How does a nanobody hold a site that mixes exposed strand backbone, aromatic rings and charges of both signs? Backbone groups need aligned hydrogen-bond partners, rings need nonpolar cover, and charges are costly to bury. This was the problem posed by a DUF5666 domain-containing protein from a Terriglobia bacterium. All structures and binding effects described here were predicted by computation, and none was measured.

The target sequence: MKTVTTLTTVFLGLAVSSFAADFKGFVQDESCSTKPAMKGDAACAKRCIDRGQKAVLVTEDGKIFKLAEQDKIKEHAGHNVTITGKLDGDTISIEKVTM

The starting nanobody: EVQLQASGGGLVQAGGSLRLSCAASGRTSSIKTTAWFRQAPGKEREFVTAITSNDVMKSYTDSVKGRFTISRDNAKNTVYLEMNSLKPEDTAVYYCATSTRILYAGPDRPEEYDYWGQGTQVTVSS

Predicted structure:
């Protein structure tokens, strides 16, 4: 029987987490997430996300994670949360959100 | 240049609790990710949990999620593993390890860790 031992490790192991993790951050609109002056602006985040801009998770150290399930996160716009989920590249697939 | 001392292991009955400590010394400001791995007799070493130094990310293997909690005390340069609802399957030598990189992806890969502690034995009797 041939061993398929290296396929996932060599090509996919650099960017894919196979484990769920907890990620702490602020739920902000993507357009303002890269602007230091807008960090933590809850009113702007809620308004812009309500108008259809995508929500992202902004960490304290400025890392930005994209969020796959926008419907699971909209109600948390402008709040600090913990997102439980799996990271694929820079996108979190949300399993749970807690505050 | 980083030294790690793992402690807190012991013998406990199933359903019990233990708290492991991983005390770091040396160039502790270089530590960006701390993880716990474990190795049961006759098995390969496996990932248990990790925490980043910026408190942004905590990761747990599925079999311990909800039962184990990783935390950090910066004042003591110590990472803790609080282990609750212990099962005989949790019996292993537990190793802590540190990386100089923030491992948002791939914290389960042993090759990403630069320094390793000597391990502490956890034995869970049925």
């Amino acid at each position: 029987m041939k061993t398929v031992t290296t396929l996932t490790t060599v090509f996919l192991g650099l960017a894919v987490s196979s484990f769920a993790a907890d990620f702490k951050g602020f739920v902000q609109d993507e357009s303002c997430s890269t602007k230091p002056a807008m960090k933590g602006d809850a009113a702007c985040a809620k308004r812009c996300i309500d108008r259809g801009q995508k929500a992202v998770l902004v960490t304290e150290d400025g890392k930005i994670f994209k969020l796959a399930e926008q419907d699971k996160i909209k109600e948390h716009a402008g709040h600090n949360v913990t997102i439980t989920g799996k990271l694929d590249g820079d996108t979190i697939s949300i399993e749970k959100v807690t505050m | 240049e980083v030294q790690l001392q793992a402690s807190g292991g012991g013998l406990v009955q199933a359903g019990g609790s233990l708290r492991l400590s991983c005390a770091a010394s040396g160039r502790t400001s270089s530590i960006k990710t701390t993880a716990w791995f474990r190795q049961a007799p006759g098995k390969e070493r496996e990932f248990v949990t990790a925490i980043t130094s910026n408190d942004v990310m905590k990761s747990y293997t599925d079999s311990v999620k909800g039962r184990f909690t990783i935390s950090r005390d910066n004042a003591k340069n110590t990472v803790y593993l609080e282990m609750n609802s212990l099962k005989p399957e949790d019996t292993a030598v537990y190793y802590c390890a540190t990386s100089t990189r923030i491992l948002y992806a791939g914290p389960d890969r042993p090759e990403e860790y630069d320094y390793w502690g000597q391990g502490t034995q956890v034995t869970v009797s049925s």

Numbering runs sequentially along each chain, without an antibody scheme. In the starting model, the binder's CDR2 loop paired with the target backbone at Asp22 and Lys24, while its CDR3 loop reached the target's Phe19, Lys63 and Phe65. A script chose substitutions in the binder, and each variant was built on and compared with the current lead, the best design up to that point.

## Variant 1: positions 59 and 109

We begin with Ser59 to Glu in CDR2 and Arg109 to Gln in CDR3. Ser59 had grazed the target's Phe19, Ala20 and Ala21, while Arg109 had no steady contact. The pair scored far below the starting design, and no reliable complex emerged. A charge may have suited that nonpolar patch poorly, although the two effects could not be separated.

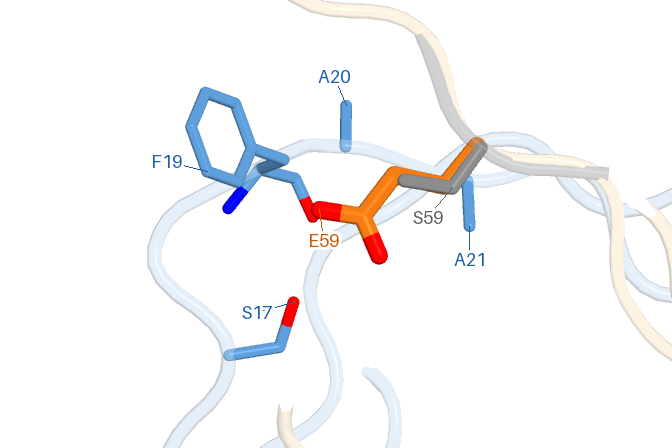
Ser59 to Glu, overlaid on the earlier pose near target Phe19, Ala20 and Ala21, with the old side chain gray, the new one orange and the target blue. Each close-up shows one of several predicted models, with close polar atoms joined by dashes; the text goes by what most predictions agree on, which may be fewer bonds.

## Variant 2: positions 58 and 108

Next came Lys58 to Ile and Asp108 to Met. Lys58 had shared a backbone hydrogen bond with the target's Asp22, and Asp108 had rested against its Phe19. The change was computed to be unfavorable. Both contacts survived, leaving the decline unexplained, though a positive charge beside Asp22 may have been useful.

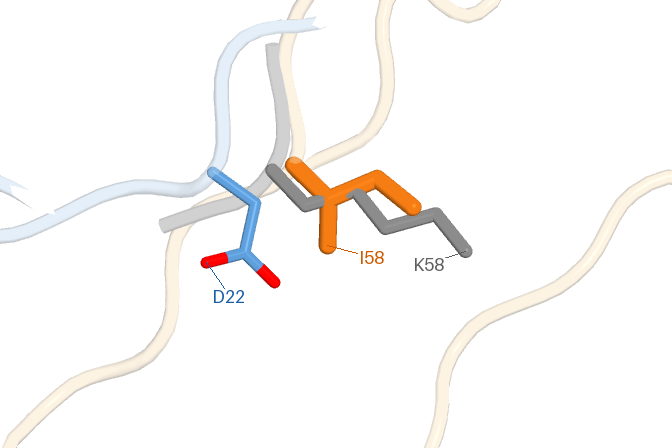
Lys58 to Ile beside target Asp22.

## Variant 3: positions 56 and 58

Val56 to Thr and Lys58 to His altered both residues that paired with the target backbone, at Lys24 and Asp22 respectively. Val56 had also leaned on the target's Thr59. This variant scored below the current lead, and its placement was uncertain. Side chains need not make backbone bonds to influence them, and losing nonpolar surface or charge may have unsettled the pairing.

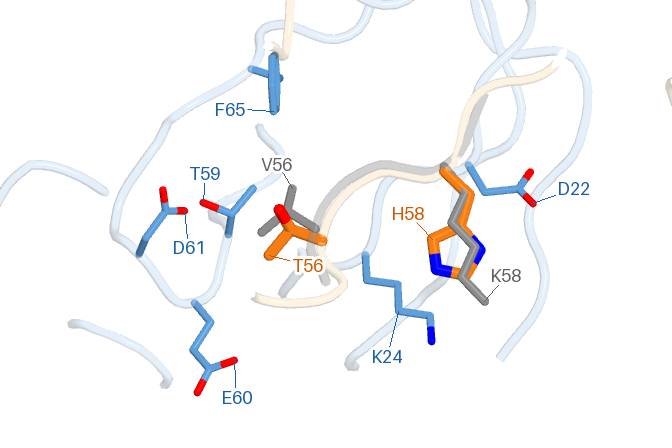
Val56 to Thr and Lys58 to His near target Asp22, Lys24 and Thr59.

## Variant 4: positions 57 and 104

Now consider Met57 to Ile with Tyr104 to Lys. The methionine had lain against the target's Ala21 and Phe23, and the tyrosine against its Lys63 and Phe65. Together they were computed to be strongly unfavorable, with no convincing docking. Branched isoleucine may have fitted less well than flexible methionine, and the new lysine may have been repelled by the target's Lys63.

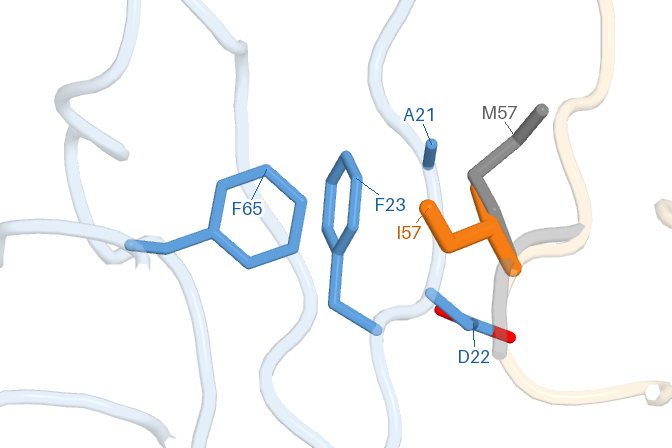
Met57 to Ile, overlaid on the earlier pose near target Ala21 and Phe23.

## Variant 5: positions 55, 57 and 59

Asp55 to Gln, Met57 to Tyr and Ser59 to Phe all fell in CDR2. Asp55 had brushed the target's Lys24, Met57 had covered Ala21 and Phe23, and Ser59 had skimmed Phe19 through Ala21. The trio scored below the current lead and could not be placed confidently. Two added rings may have crowded the paired strands.

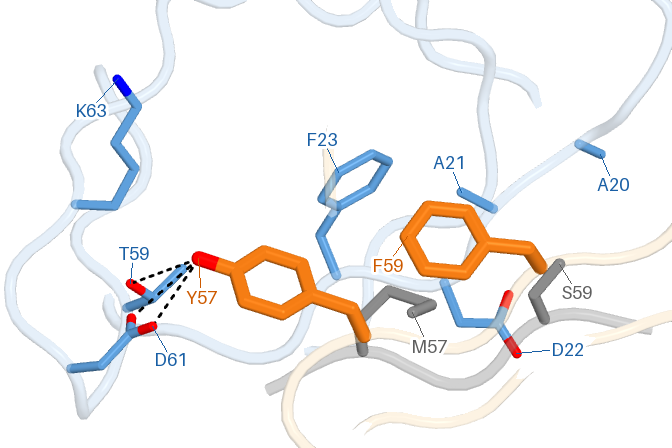
Met57 to Tyr and Ser59 to Phe near target Ala20, Ala21 and Phe23.

## Variant 6: positions 106, 107 and 108

In CDR3 came Gly106 to Glu, Pro107 to Val and Asp108 to Phe. Only Asp108 had held a steady contact, with the target's Phe19. The computed effect was roughly neutral, so the starting design stayed.

The binder shifted, and Val107 met Phe19 while Glu106 and Phe108 found no steady partner. Its Ser59 gained packing on Phe19, and its Tyr60 and Lys65 engaged the target's Ala20. Meanwhile, framework Phe47 and Thr61 left Phe19, and Asn54 lost a hydrogen bond to the target's Asp61. Gains and losses apparently canceled.

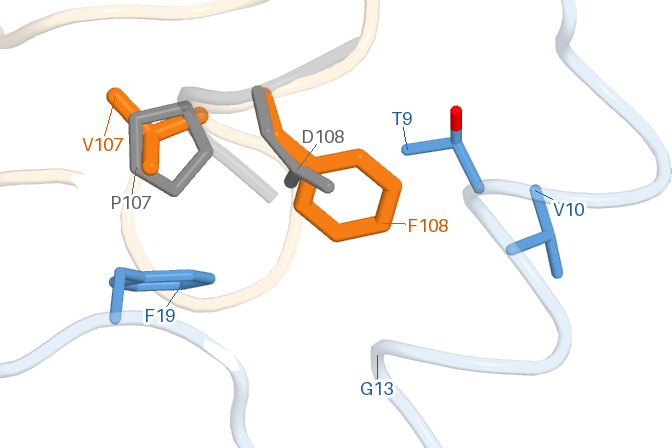
Asp108 to Phe and Pro107 to Val near target Phe19, with the old binder overlaid on the new pose.

## Variant 7: positions 56, 57 and 108

Here the substitutions were Val56 to Arg, Met57 to Lys and Asp108 to Leu. The original side chains had touched the target at Thr59, at Ala21 and Phe23, and at Phe19, respectively. The result scored far below the current lead, without a dependable binding mode. Putting two charges where nonpolar groups had packed probably made shedding water too costly.

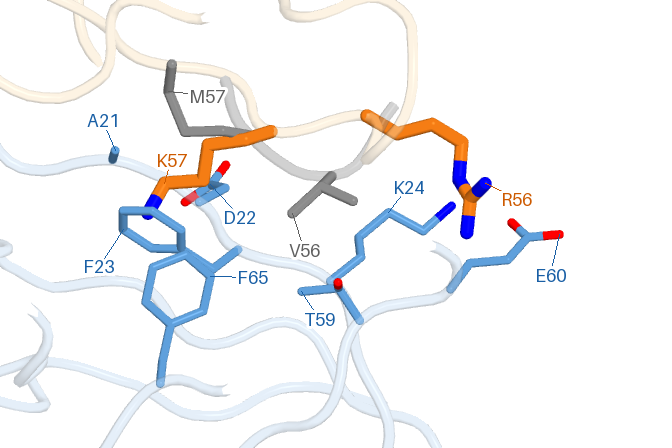
Val56 to Arg and Met57 to Lys, overlaid on the earlier pose near target Phe23, Lys24 and Thr59.

## Variant 8: positions 56, 59 and 104

Val56 to Trp, Ser59 to Thr and Tyr104 to Val redistributed bulk. On the target, Val56 had met Lys24 and Thr59, Ser59 had grazed Phe19 through Ala21, and Tyr104 had covered Lys63 and Phe65. This combination was computed to be highly unfavorable, and the docking was unresolved. It may have crowded CDR2 while leaving a gap under CDR3.

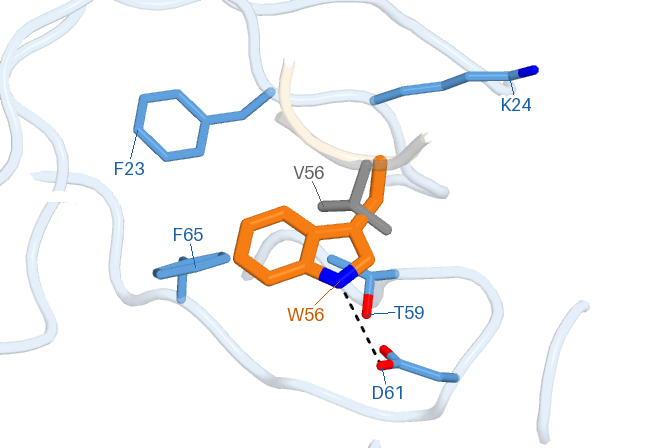
Val56 to Trp near target Lys24, Thr59 and Phe65.

## Variant 9: positions 54 and 59

Asn54 to Val was paired with Ser59 to Arg. Asn54 had touched and hydrogen-bonded to the target's Asp61, and Ser59 had sat lightly against Phe19 through Ala21. The variant scored far below the current lead, with no trustworthy complex. Valine's side chain cannot donate that bond, and arginine may have been too large for serine's place.

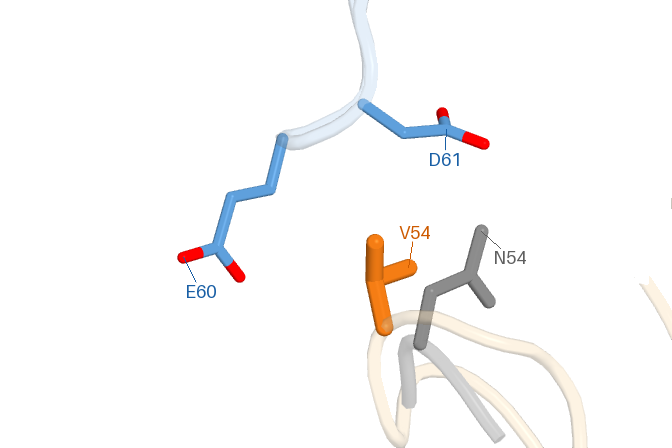
Asn54 to Val near target Glu60 and Asp61.

## Variant 10: positions 58 and 102

Lys58 to Arg and Ile102 to Leu each kept the side chain's chemical class. Lys58 had bonded to the target's Asp22 backbone, and Ile102 had just reached its Asp61. The pair scored above the starting design and became the current lead.

Both contacts persisted, and the binder's Asp55 gained a salt bridge to the target's Lys24. That bridge may have outweighed the new proximity of Arg58 to the same positive lysine, but neither substitution could be credited alone.

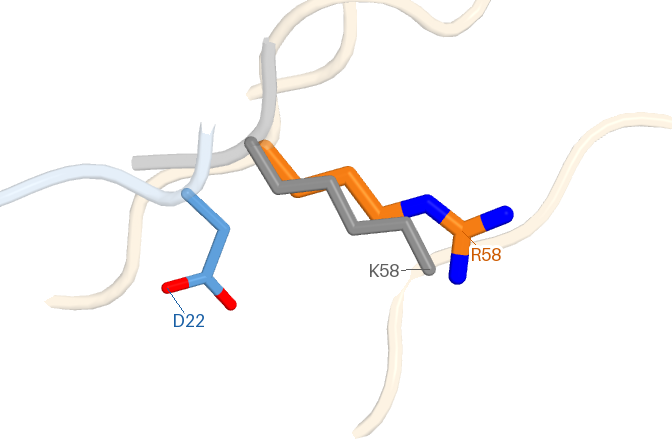
Lys58 to Arg beside target Asp22.

## Variant 11: positions 107 and 108

With Arg58 and Leu102 in place, we turn to Pro107 to Val and Asp108 to Leu. The proline had no steady partner, and the aspartate had touched the target's Phe19. The variant scored about level with the current lead and was not retained.

Both new side chains met Phe19, as did the binder's Ser59, while its Phe47 withdrew. Its Tyr60 and Lys65 again engaged the target's Ala20. Extra contacts, it seemed, did not necessarily improve the fit.

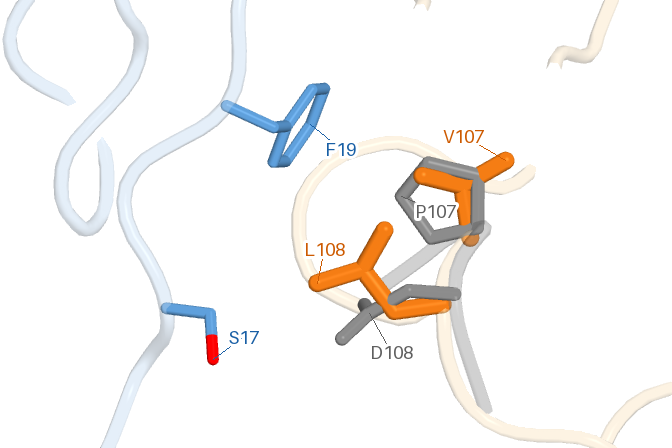
Asp108 to Leu and Pro107 to Val near target Phe19, with the old binder overlaid on the new pose.

## Variant 12: positions 104 and 108

Tyr104 to Ile accompanied Asp108 to Leu. In the current lead, Tyr104 had spanned the target's Phe23, Lys63 and Phe65, with Asp108 at Phe19. The effect was computed to be strongly unfavorable, and no clear docking remained. Since Leu108 had been tolerated in variant 11, the likelier cause was losing tyrosine, whose broad ring and hydroxyl isoleucine cannot imitate.

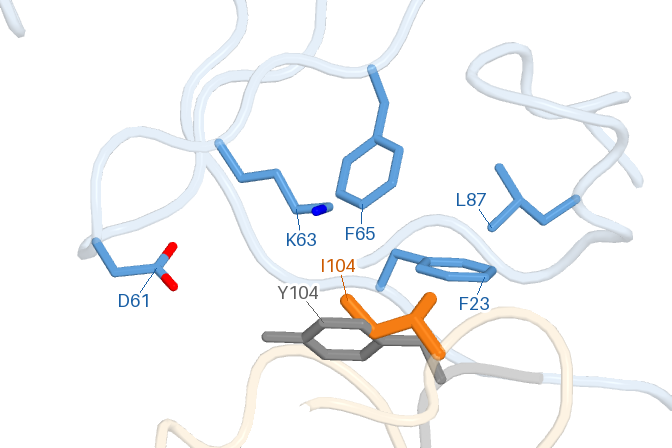
Tyr104 to Ile near target Phe23, Lys63 and Phe65.

## Variant 13: positions 105, 108 and 114

Ala105 to Gln, Asp108 to Leu and Asp114 to Asn all lay in CDR3. Ala105 had grazed the target's Leu87, Asp108 had met Phe19, and Asp114 had no steady contact. The set was computed to be strongly favorable and became the current lead.

Curiously, none of the new residues held a steady target contact. The binder shifted, bringing its Met57, Ser59 and Leu103 onto Phe19, while Phe47 left that ring and Met57 left the target's Ala21. The benefit was probably indirect, perhaps through a reshaped loop or the removal of two negative charges.

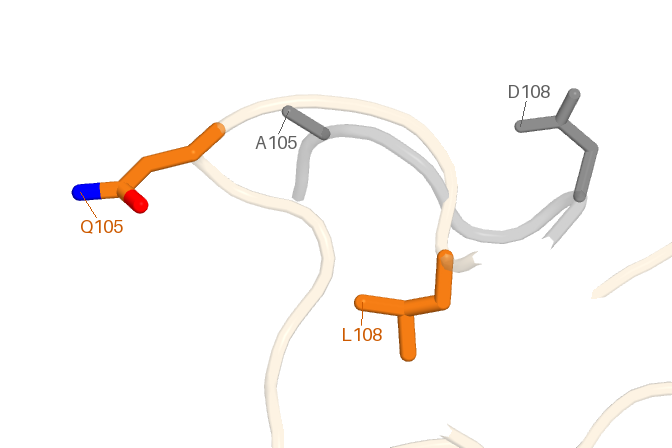
Asp108 to Leu and Ala105 to Gln, with the old binder overlaid on the new pose and no target residue close enough to draw.

## Variant 14: positions 100 and 106

Thr100 to Asp and Gly106 to Glu added two acids to CDR3. Thr100 had no steady contact, and Gly106 had brushed the target's Phe19. This scored far below the current lead.

Neither acid found a steady partner. The binder's Gln105 reached the target's Leu87 and Gly89, and Met57 regained Ala21. However, Met57 and Leu103 left Phe19, and Ser59 lost a hydrogen bond to the target's Ala20 backbone. Because Glu106 had been tolerated in variant 6, the cost may have come from Asp100 or from this lead's different geometry.

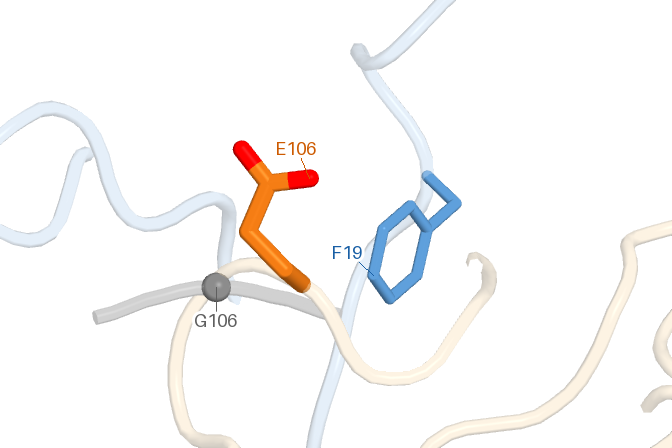
Gly106 to Glu near target Phe19.

## Variant 15: positions 59, 102 and 104

Next were Ser59 to Asn, Leu102 to Val and Tyr104 to Val. Ser59 had nestled against the target's Phe19 and Ala21 and bonded to the Ala20 backbone. Leu102 had grazed the target's Asp61, while Tyr104 had hydrogen-bonded to it and packed against Asp61, Lys63 and Phe65. The three were computed to be highly unfavorable, leaving no credible pose. Contacts in both loops were probably disturbed at once.

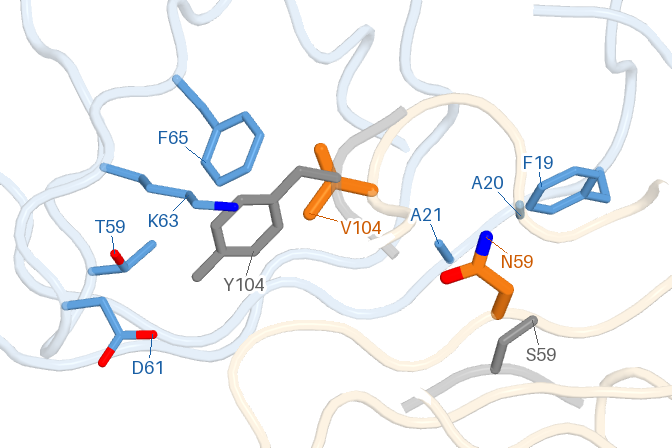
Tyr104 to Val and Ser59 to Asn near target Phe19, Ala20, Asp61 and Phe65.

## Variant 16: positions 58, 104 and 106

Arg58 to Pro came with Tyr104 to Phe and Gly106 to Ser. On the target, Arg58 had paired with the Asp22 backbone, Tyr104 had engaged Asp61, Lys63 and Phe65, and Gly106 had skimmed Phe19. The variant scored far below the current lead and could not be docked reliably. Proline lacks the backbone NH used in strand pairing, and phenylalanine lacks tyrosine's hydroxyl, so either could have been responsible.

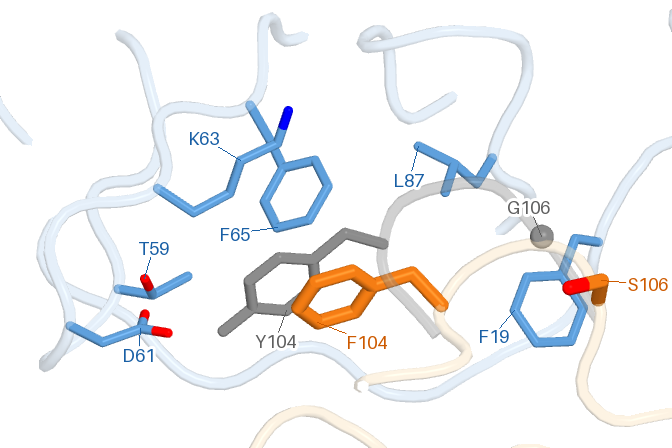
Tyr104 to Phe and Gly106 to Ser, overlaid on the earlier pose near target Phe19, Asp61 and Phe65.

## Variant 17: positions 56, 58 and 106

Take Val56 to Asp, Arg58 to Tyr and Gly106 to Gln. Val56 had met the target's Lys24 backbone and Thr59, Arg58 its Asp22 backbone, and Gly106, lightly, its Phe19. The combination was computed to be strongly unfavorable.

The binder shifted but kept both backbone bonds. Asp56 still touched Thr59, Tyr58 leaned on Lys24, and Gln106 had no steady contact. Despite some gains elsewhere, the binder lost Asp55's salt bridge, Ser59's hydrogen bond and Leu103's packing on Phe19. Strand pairing alone was apparently insufficient.

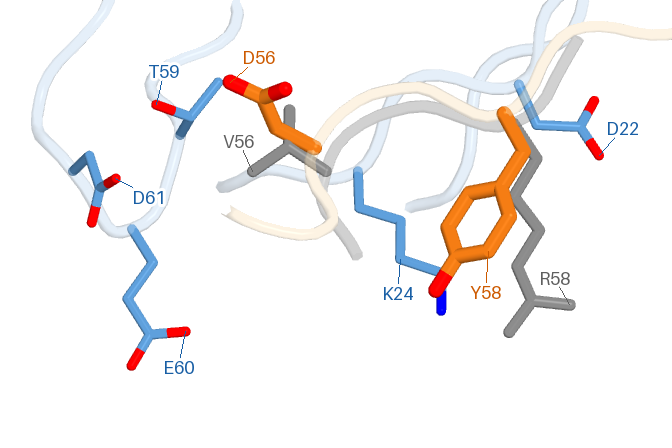
Val56 to Asp and Arg58 to Tyr near target Asp22, Lys24 and Thr59.

## The overall best design

Variant 13 was the best overall, carrying Lys58 to Arg, Ile102 to Leu, Ala105 to Gln, Asp108 to Leu and Asp114 to Asn. It scored far above the start, although its interface was predicted with only moderate confidence.

Its sequence: EVQLQASGGGLVQAGGSLRLSCAASGRTSSIKTTAWFRQAPGKEREFVTAITSNDVMRSYTDSVKGRFTISRDNAKNTVYLEMNSLKPEDTAVYYCATSTRLLYQGPLRPEEYNYWGQGTQVTVSS

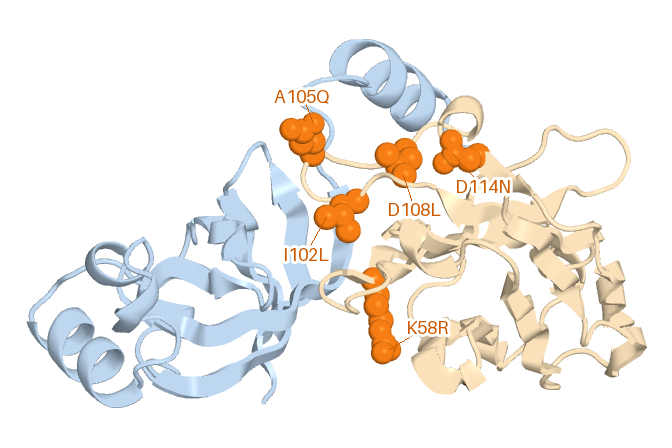
The final complex, with the target pale blue, the binder pale orange and side chains that differ from the start as orange spheres.

So what did this target want? With the caution that no substitution was tested alone, the predictions favored a CDR2 paired with the target backbone at Asp22 and Lys24, using small, nonpolar Val56 and a positive side chain at 58. They favored flexible Met57 against the target's Phe19 and Phe23, and compact Ser59 bonded to its Ala20 backbone. In CDR3, Leu103 and Pro107 added nonpolar cover for Phe19, while Tyr104 offered a ring to the target's Lys63 and Phe65 and a hydrogen bond to its Asp61. Polar partners completed the modelled interface: the binder's Asn54, Asp55 and Lys65 met the target's Asp61, Lys24 and Glu95, respectively.

Every variant that replaced Val56, Met57, Ser59 or Tyr104 scored below its lead. The predictions also argued against proline in the paired strand and, in the best design, against adding acids to CDR3. They left the most freedom at positions 107 and 108, provided the binder still covered the target's Phe19.